# Interface variants of a minibinder against a ModE family regulator

The target was a bacterial ModE family transcriptional regulator, or possibly one domain of it.

Target sequence: MARLKLKIQLYCGDEIAMGPGKADLLDAITREGSISGAGRALGMSYRRAWLLVDTMNRCFRSPLVETHPGGGQAAGAKLTEEGERALAAYRSLSEQVEGGVPGTSFETLETSIRRAPLTRD

Starting minibinder: GFDPLRFIEREMGLAFAADPRSSTYYVLRYLRRNYRSGRISEEDARDFLREFYVGASDSEYSPSDREAKEELRRAL

Here is the predicted structure of the unmutated complex.
């Protein structure tokens, strides 16, 4: 059976405001309580995690993540109410889109794809 | 030695000149605000910069970051 992977990206101008990686980061921040911890949990660098948070907070009308920068014990992060709503809405949207995948178009592609690619020699 | 504020402001200028909508610029601006206000210490600012520049993978660096990374390694 062919594996389907959907990437839903919502734009603010030329920037991606929300997408799978950003949604995963919001979930990880909720669990870990810090950008550093969330990055480690996802195998994502500190720099990339901060850049993703910055992009979300600039793209949305209200910030999604409250942050306390620094390297010490005072450093931390958590979702705002808007962050919680945005994450829930994104996950619901993803489920809705996935729910529309079954049908003749998907079946046509699925039955046309090999279980494994042809090998050379 | 190493002056976090001078480093941050120089890097902000470079990031803005390269791309006025740079996320790096905005993250550094946010760091500067917290440092200037006393909300974070010099040690915390140094730790942030170390993680942000030295801890990042090579695929995340722009060509301009190489000099900043070396400066931090020498200073820290």
């Amino acid at each position: 059976m062919a594996r389907l992977k959907l990437k839903i990206q919502l734009y603010c101008g030329d920037e991606i405001a929300m997408g799978p990686g950003k949604a995963d980061l919001l979930d990880a921040i909720t669990r870990e309580g810090s950008i550093s911890g969330a990055g480690r949990a996802l195998g994502m660098s500190y720099r990339r995690a901060w850049l993703l948070v910055d992009t979300m907070n600039r793209c949305f009308r209200s910030p999604l993540v409250e942050t306390h920068p620094g390297g010490g014990q005072a450093a931390g992060a958590k979702l705002t109410e808007e962050g919680e709503r945005a994450l829930a809405a994104y996950r619901s949207l993803s489920e809705q889109v996935e729910g529309g995948v079954p049908g003749t178009s998907f079946e046509t592609l699925e039955t046309s794809i090999r279980r494994a690619p042809l090998t050379r020699d | 030695g190493f002056d976090p504020l001078r480093f941050i402001e120089r890097e902000m200028g470079l990031a803005f000149a390269a791309d006025p909508r740079s996320s790096t610029y905005y993250v550094l601006r946010y760091l500067r605000r917290n440092y200037r206000s006393g909300r974070i210490s010099e040690e915390d600012a140094r730790d942030f910069l170390r993680e942000f520049y030295v801890g990042a993978s090579d695929s995340e660096y722009s060509p301009s970051d190489r000099e900043a990374k070396e400066e931090l390694r020498r200073a820290l």

All structures and changes in binding were predicted computationally, and none was confirmed by experiment.

## Helical contacts with target Y46, R47, L51 and R58

Each mutant was made from, and compared with, the best design so far, termed the template. The first carried E51->G in binder helix 3, where the glutamate lay against target Y46. For binding, the mutation was predicted to be very harmful. The mutant could not be placed reliably on the target, suggesting that this template depended on the glutamate's packing or its support of the helix.

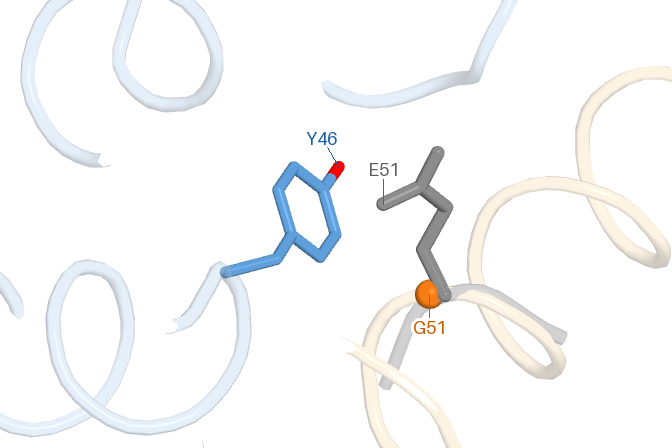
Binder E51->G, overlaid on the template's pose near target Y46, with the old side chain gray, the new residue orange and the target blue. Dashes in these pictures mark polar contacts in a single prediction; the text follows the consensus of the predictions, so the two can differ.

In helix 2, Y26->R replaced a tyrosine that rested on target R58. Relative to the template, predicted binding was much weaker, and no dependable complex emerged. An aromatic ring can lie favorably against arginine, whereas a second arginine probably introduced charge repulsion.

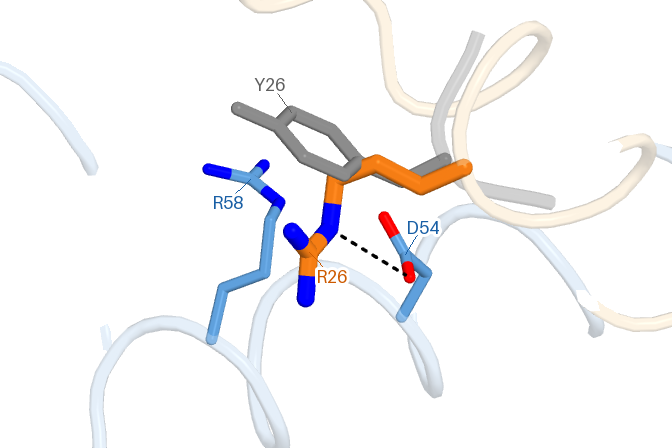
Binder Y26->R with target D54 and R58.

E51->T put threonine in place of the glutamate beside target Y46. With this mutation made, binding was expected to be far poorer. The binder's position was uncertain, but threonine is short, β-branched and a weak helix former, any of which may have mattered.

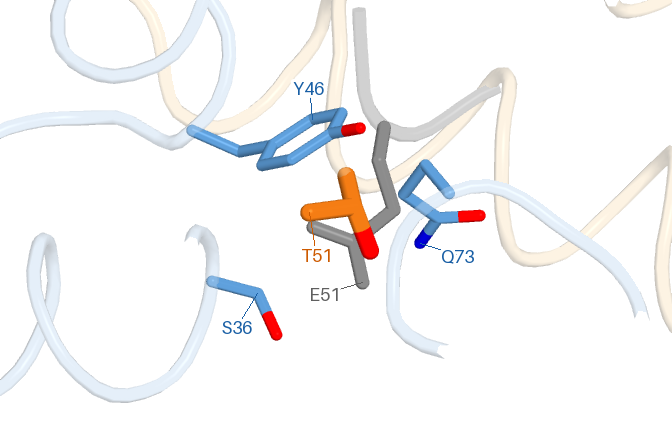
Binder E51->T with target S36, Y46 and Q73.

E51->D shortened the same side chain, packed against target Y46, by one methylene group. Its computed effect on binding, judged against the template, was a large reduction, again without a well-defined complex. Negative charge alone was apparently insufficient in this sequence.

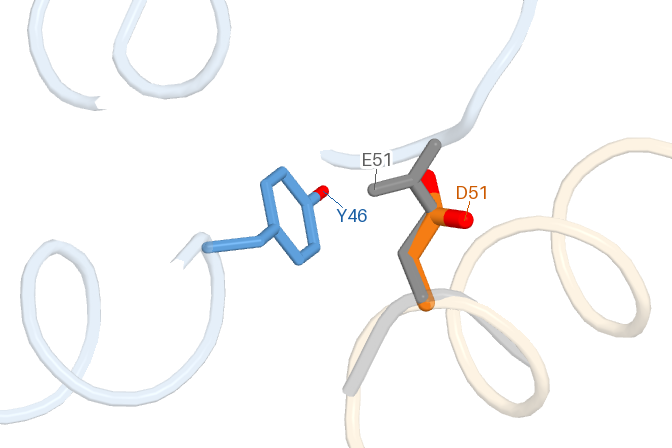
Binder E51->D, overlaid on the template's pose, with target Y46.

In helix 4, D65->Q replaced an aspartate that formed a salt bridge with target R47. Introducing it gave a decline in predicted binding and left the binding mode unresolved. Glutamine can form hydrogen bonds but cannot offset the arginine's charge, which was the likely cost.

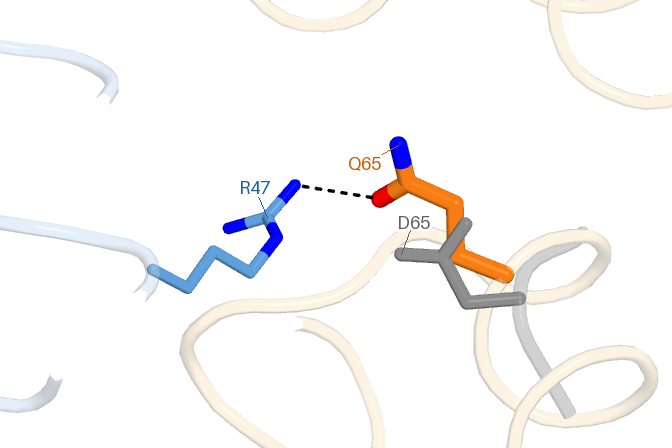
Binder D65->Q with target R47.

T24->V altered a helix 2 threonine that only grazed target R47 and L51. For modelled binding, the mutation was highly beneficial, and it entered the template. The valine packed against target L51. Exchanging a hydroxyl for a methyl group preserved the residue's shape and probably gave the leucine a more compatible, nonpolar neighbor.

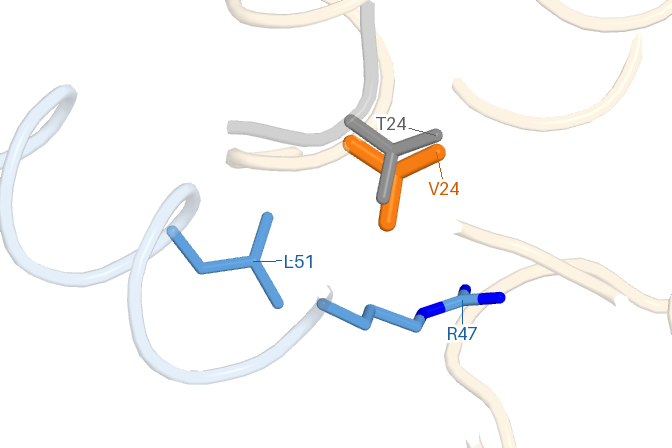
Binder T24->V with target R47 and L51.

E51->G was next made with binder V24 present, again removing the side chain that met target Y46. Against this template, computed binding was much weaker, and the mutant had no trustworthy placement. The added valine contact apparently could not compensate for losing the glutamate.

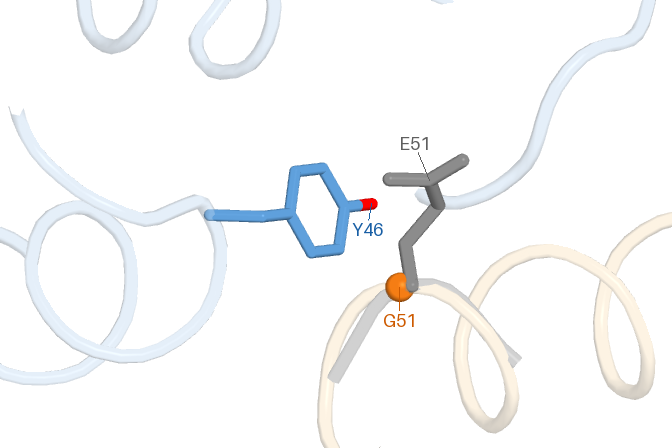
Binder E51->G, overlaid on the pose of the V24 template, with target Y46.

## Binder loops facing target P69 and S45

I40->F enlarged a binder loop residue that sat against target P69. Once phenylalanine was substituted, binding was expected to be far poorer. The ring reached target A75 as well as P69, and neighboring contacts shifted. Binder Y30 packed on target T67 but lost its hydrogen bond to that residue's backbone and its contact with P69, while binder R21 lost a salt bridge to target D14. New contacts from binder S23 to target D54 and from binder R39 to target P69 seemingly did not offset the disturbance caused by the larger side chain.

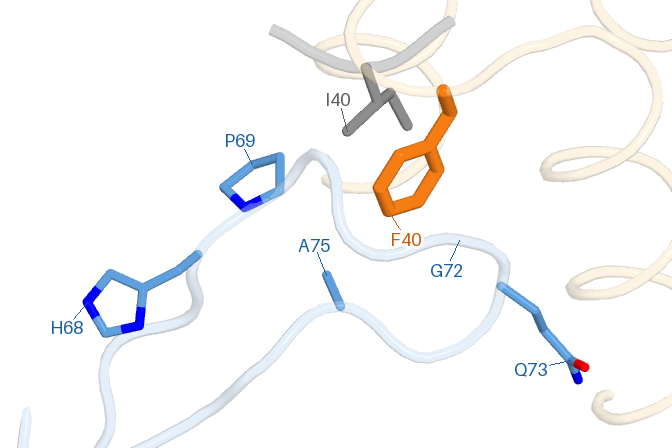
Binder I40->F with target H68, P69, G72, Q73 and A75.

S57->P changed a serine in the loop after helix 3 that had no persistent contact with the target. The predicted effect on binding was an improvement, and the proline joined V24 in the template. It only brushed target S45, but hydrogen bonds appeared between the binder F52 backbone and target R47, and between binder S23 and target D54. Binder R39 replaced Y30 against target P69, and both lost hydrogen bonds to the target T67 backbone. Because proline restricts backbone motion, it may have helped by holding the loop in a suitable shape.

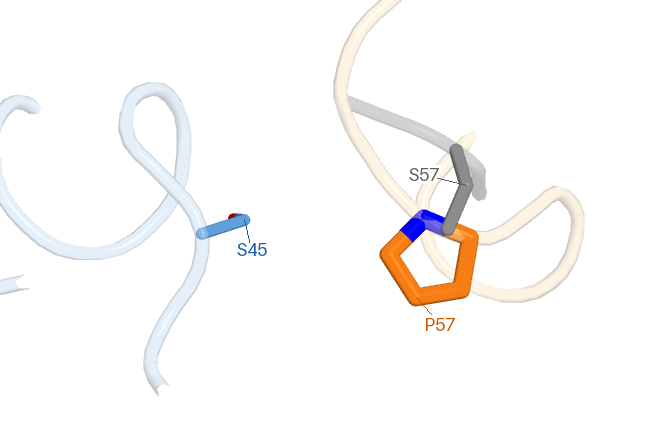
Binder S57->P with target S45.

Further along that loop, E60->D shortened a glutamate that was hydrogen-bonded to target S45. Introducing aspartate brought a decline in computed binding, although the bond survived. Target R47 lost its contacts with binder A56 and the F52 backbone but gained a salt bridge with binder D65. Binder V24 and I40 also gained packing on target L51 and G70, respectively. Reaching the serine with a shorter side chain may have drawn the loop out of position.

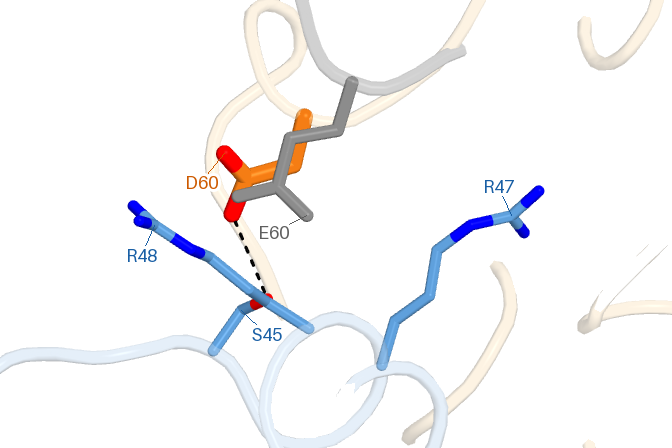
Binder E60->D with target S45, R47 and R48.

P57->E replaced the proline that lightly touched target S45. For binding, this was predicted to be severely detrimental. The glutamate found no stable partner, and the binder F52 backbone lost its bond to target R47, although binder V24 and D65 regained contacts with target L51 and R47. That backbone bond was thus absent with both serine and glutamate at position 57, consistent with a conformational role for proline.

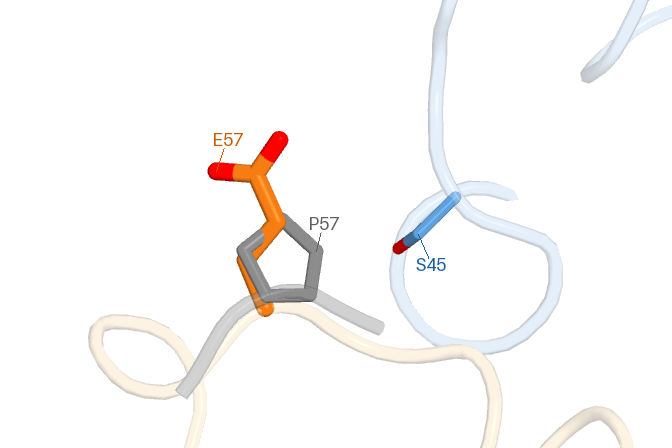
Binder P57->E with target S45.

## Helix 3, the target's aromatic residues and its glycine-rich loop

E51->G was then made in the template carrying V24 and P57, where the glutamate still packed against target Y46. Compared with that template, predicted binding was stronger, and the mutation was retained. The glycine made only glancing contact with target Y46, R47 and Q73, and binder A56 no longer packed on target R47. However, binder D44 gained a hydrogen bond to the target G71 backbone, and binder D47 bonded to both the backbone and side chain of target Q73.

Removing the side chain may have let helix 3 settle against this target loop. The preceding template in which glycine had been tried differed only at position 57, so the predicted benefit depended on P57, perhaps because a stiffer loop compensated for glycine's flexibility.

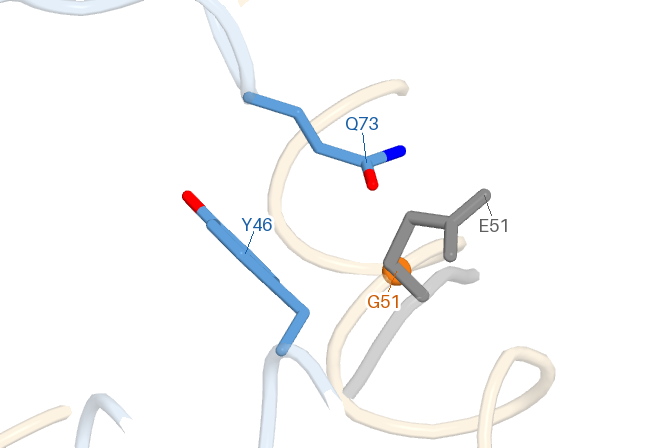
Binder E51->G with target Y46 and Q73.

D44->N removed the charge from the helix 3 aspartate, which packed on target G71 and G72 and bonded to the G71 backbone. With asparagine there, binding was expected to be comparable, and the template was unchanged. The packing persisted, while the hydrogen bond moved to the target G70 backbone. A polar group therefore seemed to matter more than a negative charge.

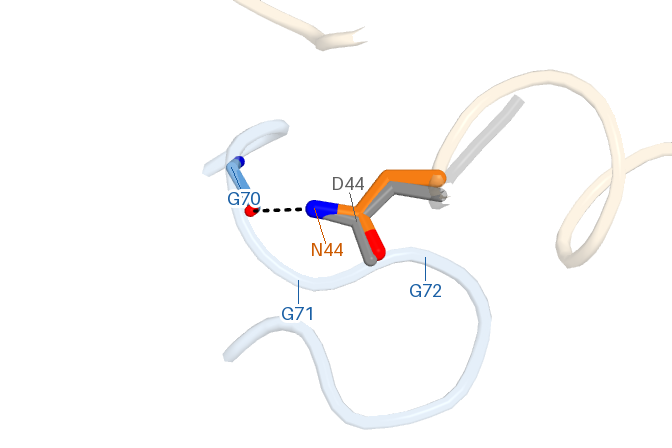
Binder D44->N with target G70, G71 and G72.

D44->F exchanged the same aspartate, lying on target G71 and G72, for an aromatic residue. The modelled effect on binding was a large reduction. The ring lay against target Q73 and A74 instead, binder D47 lost hydrogen bonds to Q73, and binder I40 lost its packing on target P69. The phenylalanine side chain could not replace the hydrogen bond and was probably too bulky for this close approach.

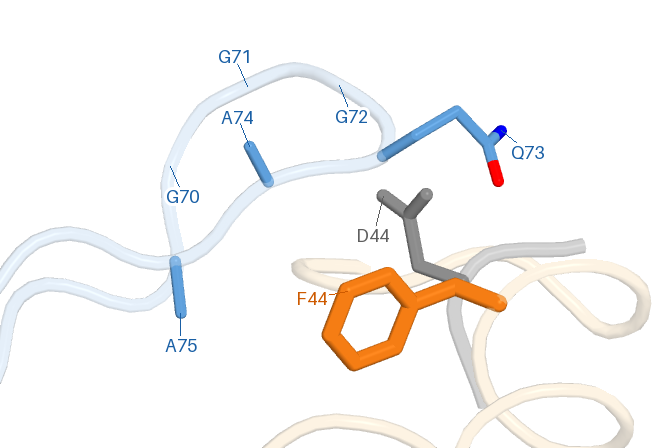
Binder D44->F with target residues G70 to A75.

F48->G removed the helix 3 ring that packed against target Y46 and W50. Introducing glycine produced a steep decline in predicted binding, and no credible binding arrangement was obtained. The loss of aromatic packing was the likely cause, possibly compounded by a less stable helix.

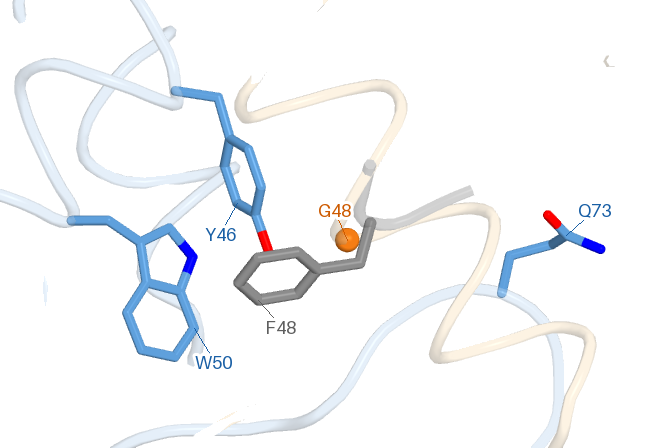
Binder F48->G with target Y46, W50 and Q73.

D44->E lengthened the acidic side chain that contacted target G71 and G72. For binding, the mutation was predicted to be essentially inconsequential, so aspartate was kept. Glutamate preserved the bond to the target G71 backbone and packed on G70 and G71. Extra length appeared acceptable provided that a polar group still engaged the loop.

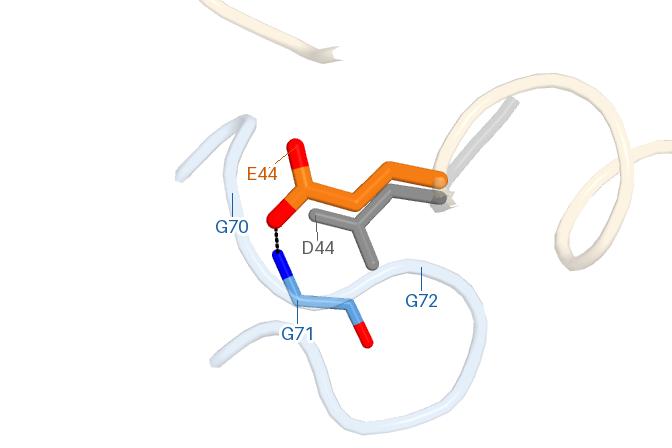
Binder D44->E with target G70, G71 and G72.

## The interface as a whole

The best design combined T24->V, E51->G and S57->P, and its predicted binding was far better than that of the starting minibinder.

Final sequence: GFDPLRFIEREMGLAFAADPRSSVYYVLRYLRRNYRSGRISEEDARDFLRGFYVGAPDSEYSPSDREAKEELRRAL

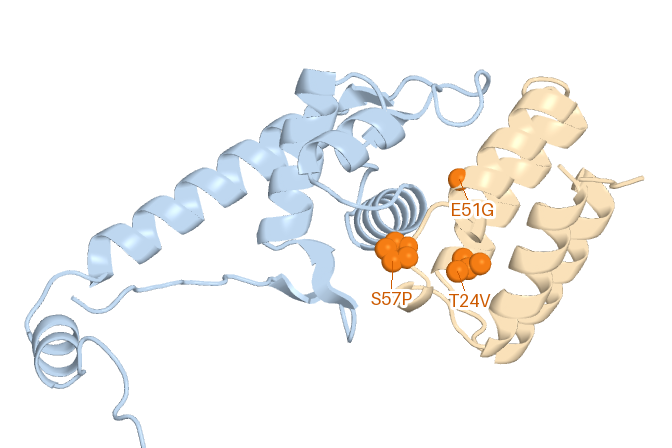
The final complex, with the target pale blue, the binder pale orange and the mutated positions T24->V, E51->G and S57->P as orange spheres.

The predictions favored a binder that covered target Y46, W50 and L51 with aromatic and nonpolar side chains, supplied by binder V27, Y30, F48 and F52. Valine was preferred to threonine at binder position 24, although its packing on target L51 did not persist in every model. Around this core, the favored binder residues were an aromatic Y26 against target R58, an acidic D65 opposite target R47, and a glutamate at position 60 reaching target S45.

At the target loop from P69 to Q73, the models favored isoleucine over phenylalanine at binder position 40 and a hydrogen-bonding side chain at position 44, where aspartate, asparagine and glutamate were about equivalent. Binder D47 supplied further hydrogen bonds. Proline was preferred at binder position 57, and glycine at 51 was favored only in its presence. The predictions argued against shortening binder E51 without that proline, and against arginine at 26, bulky rings at 40 or 44, loss of the ring at 48, a shorter acid at 60 and loss of the charge at 65.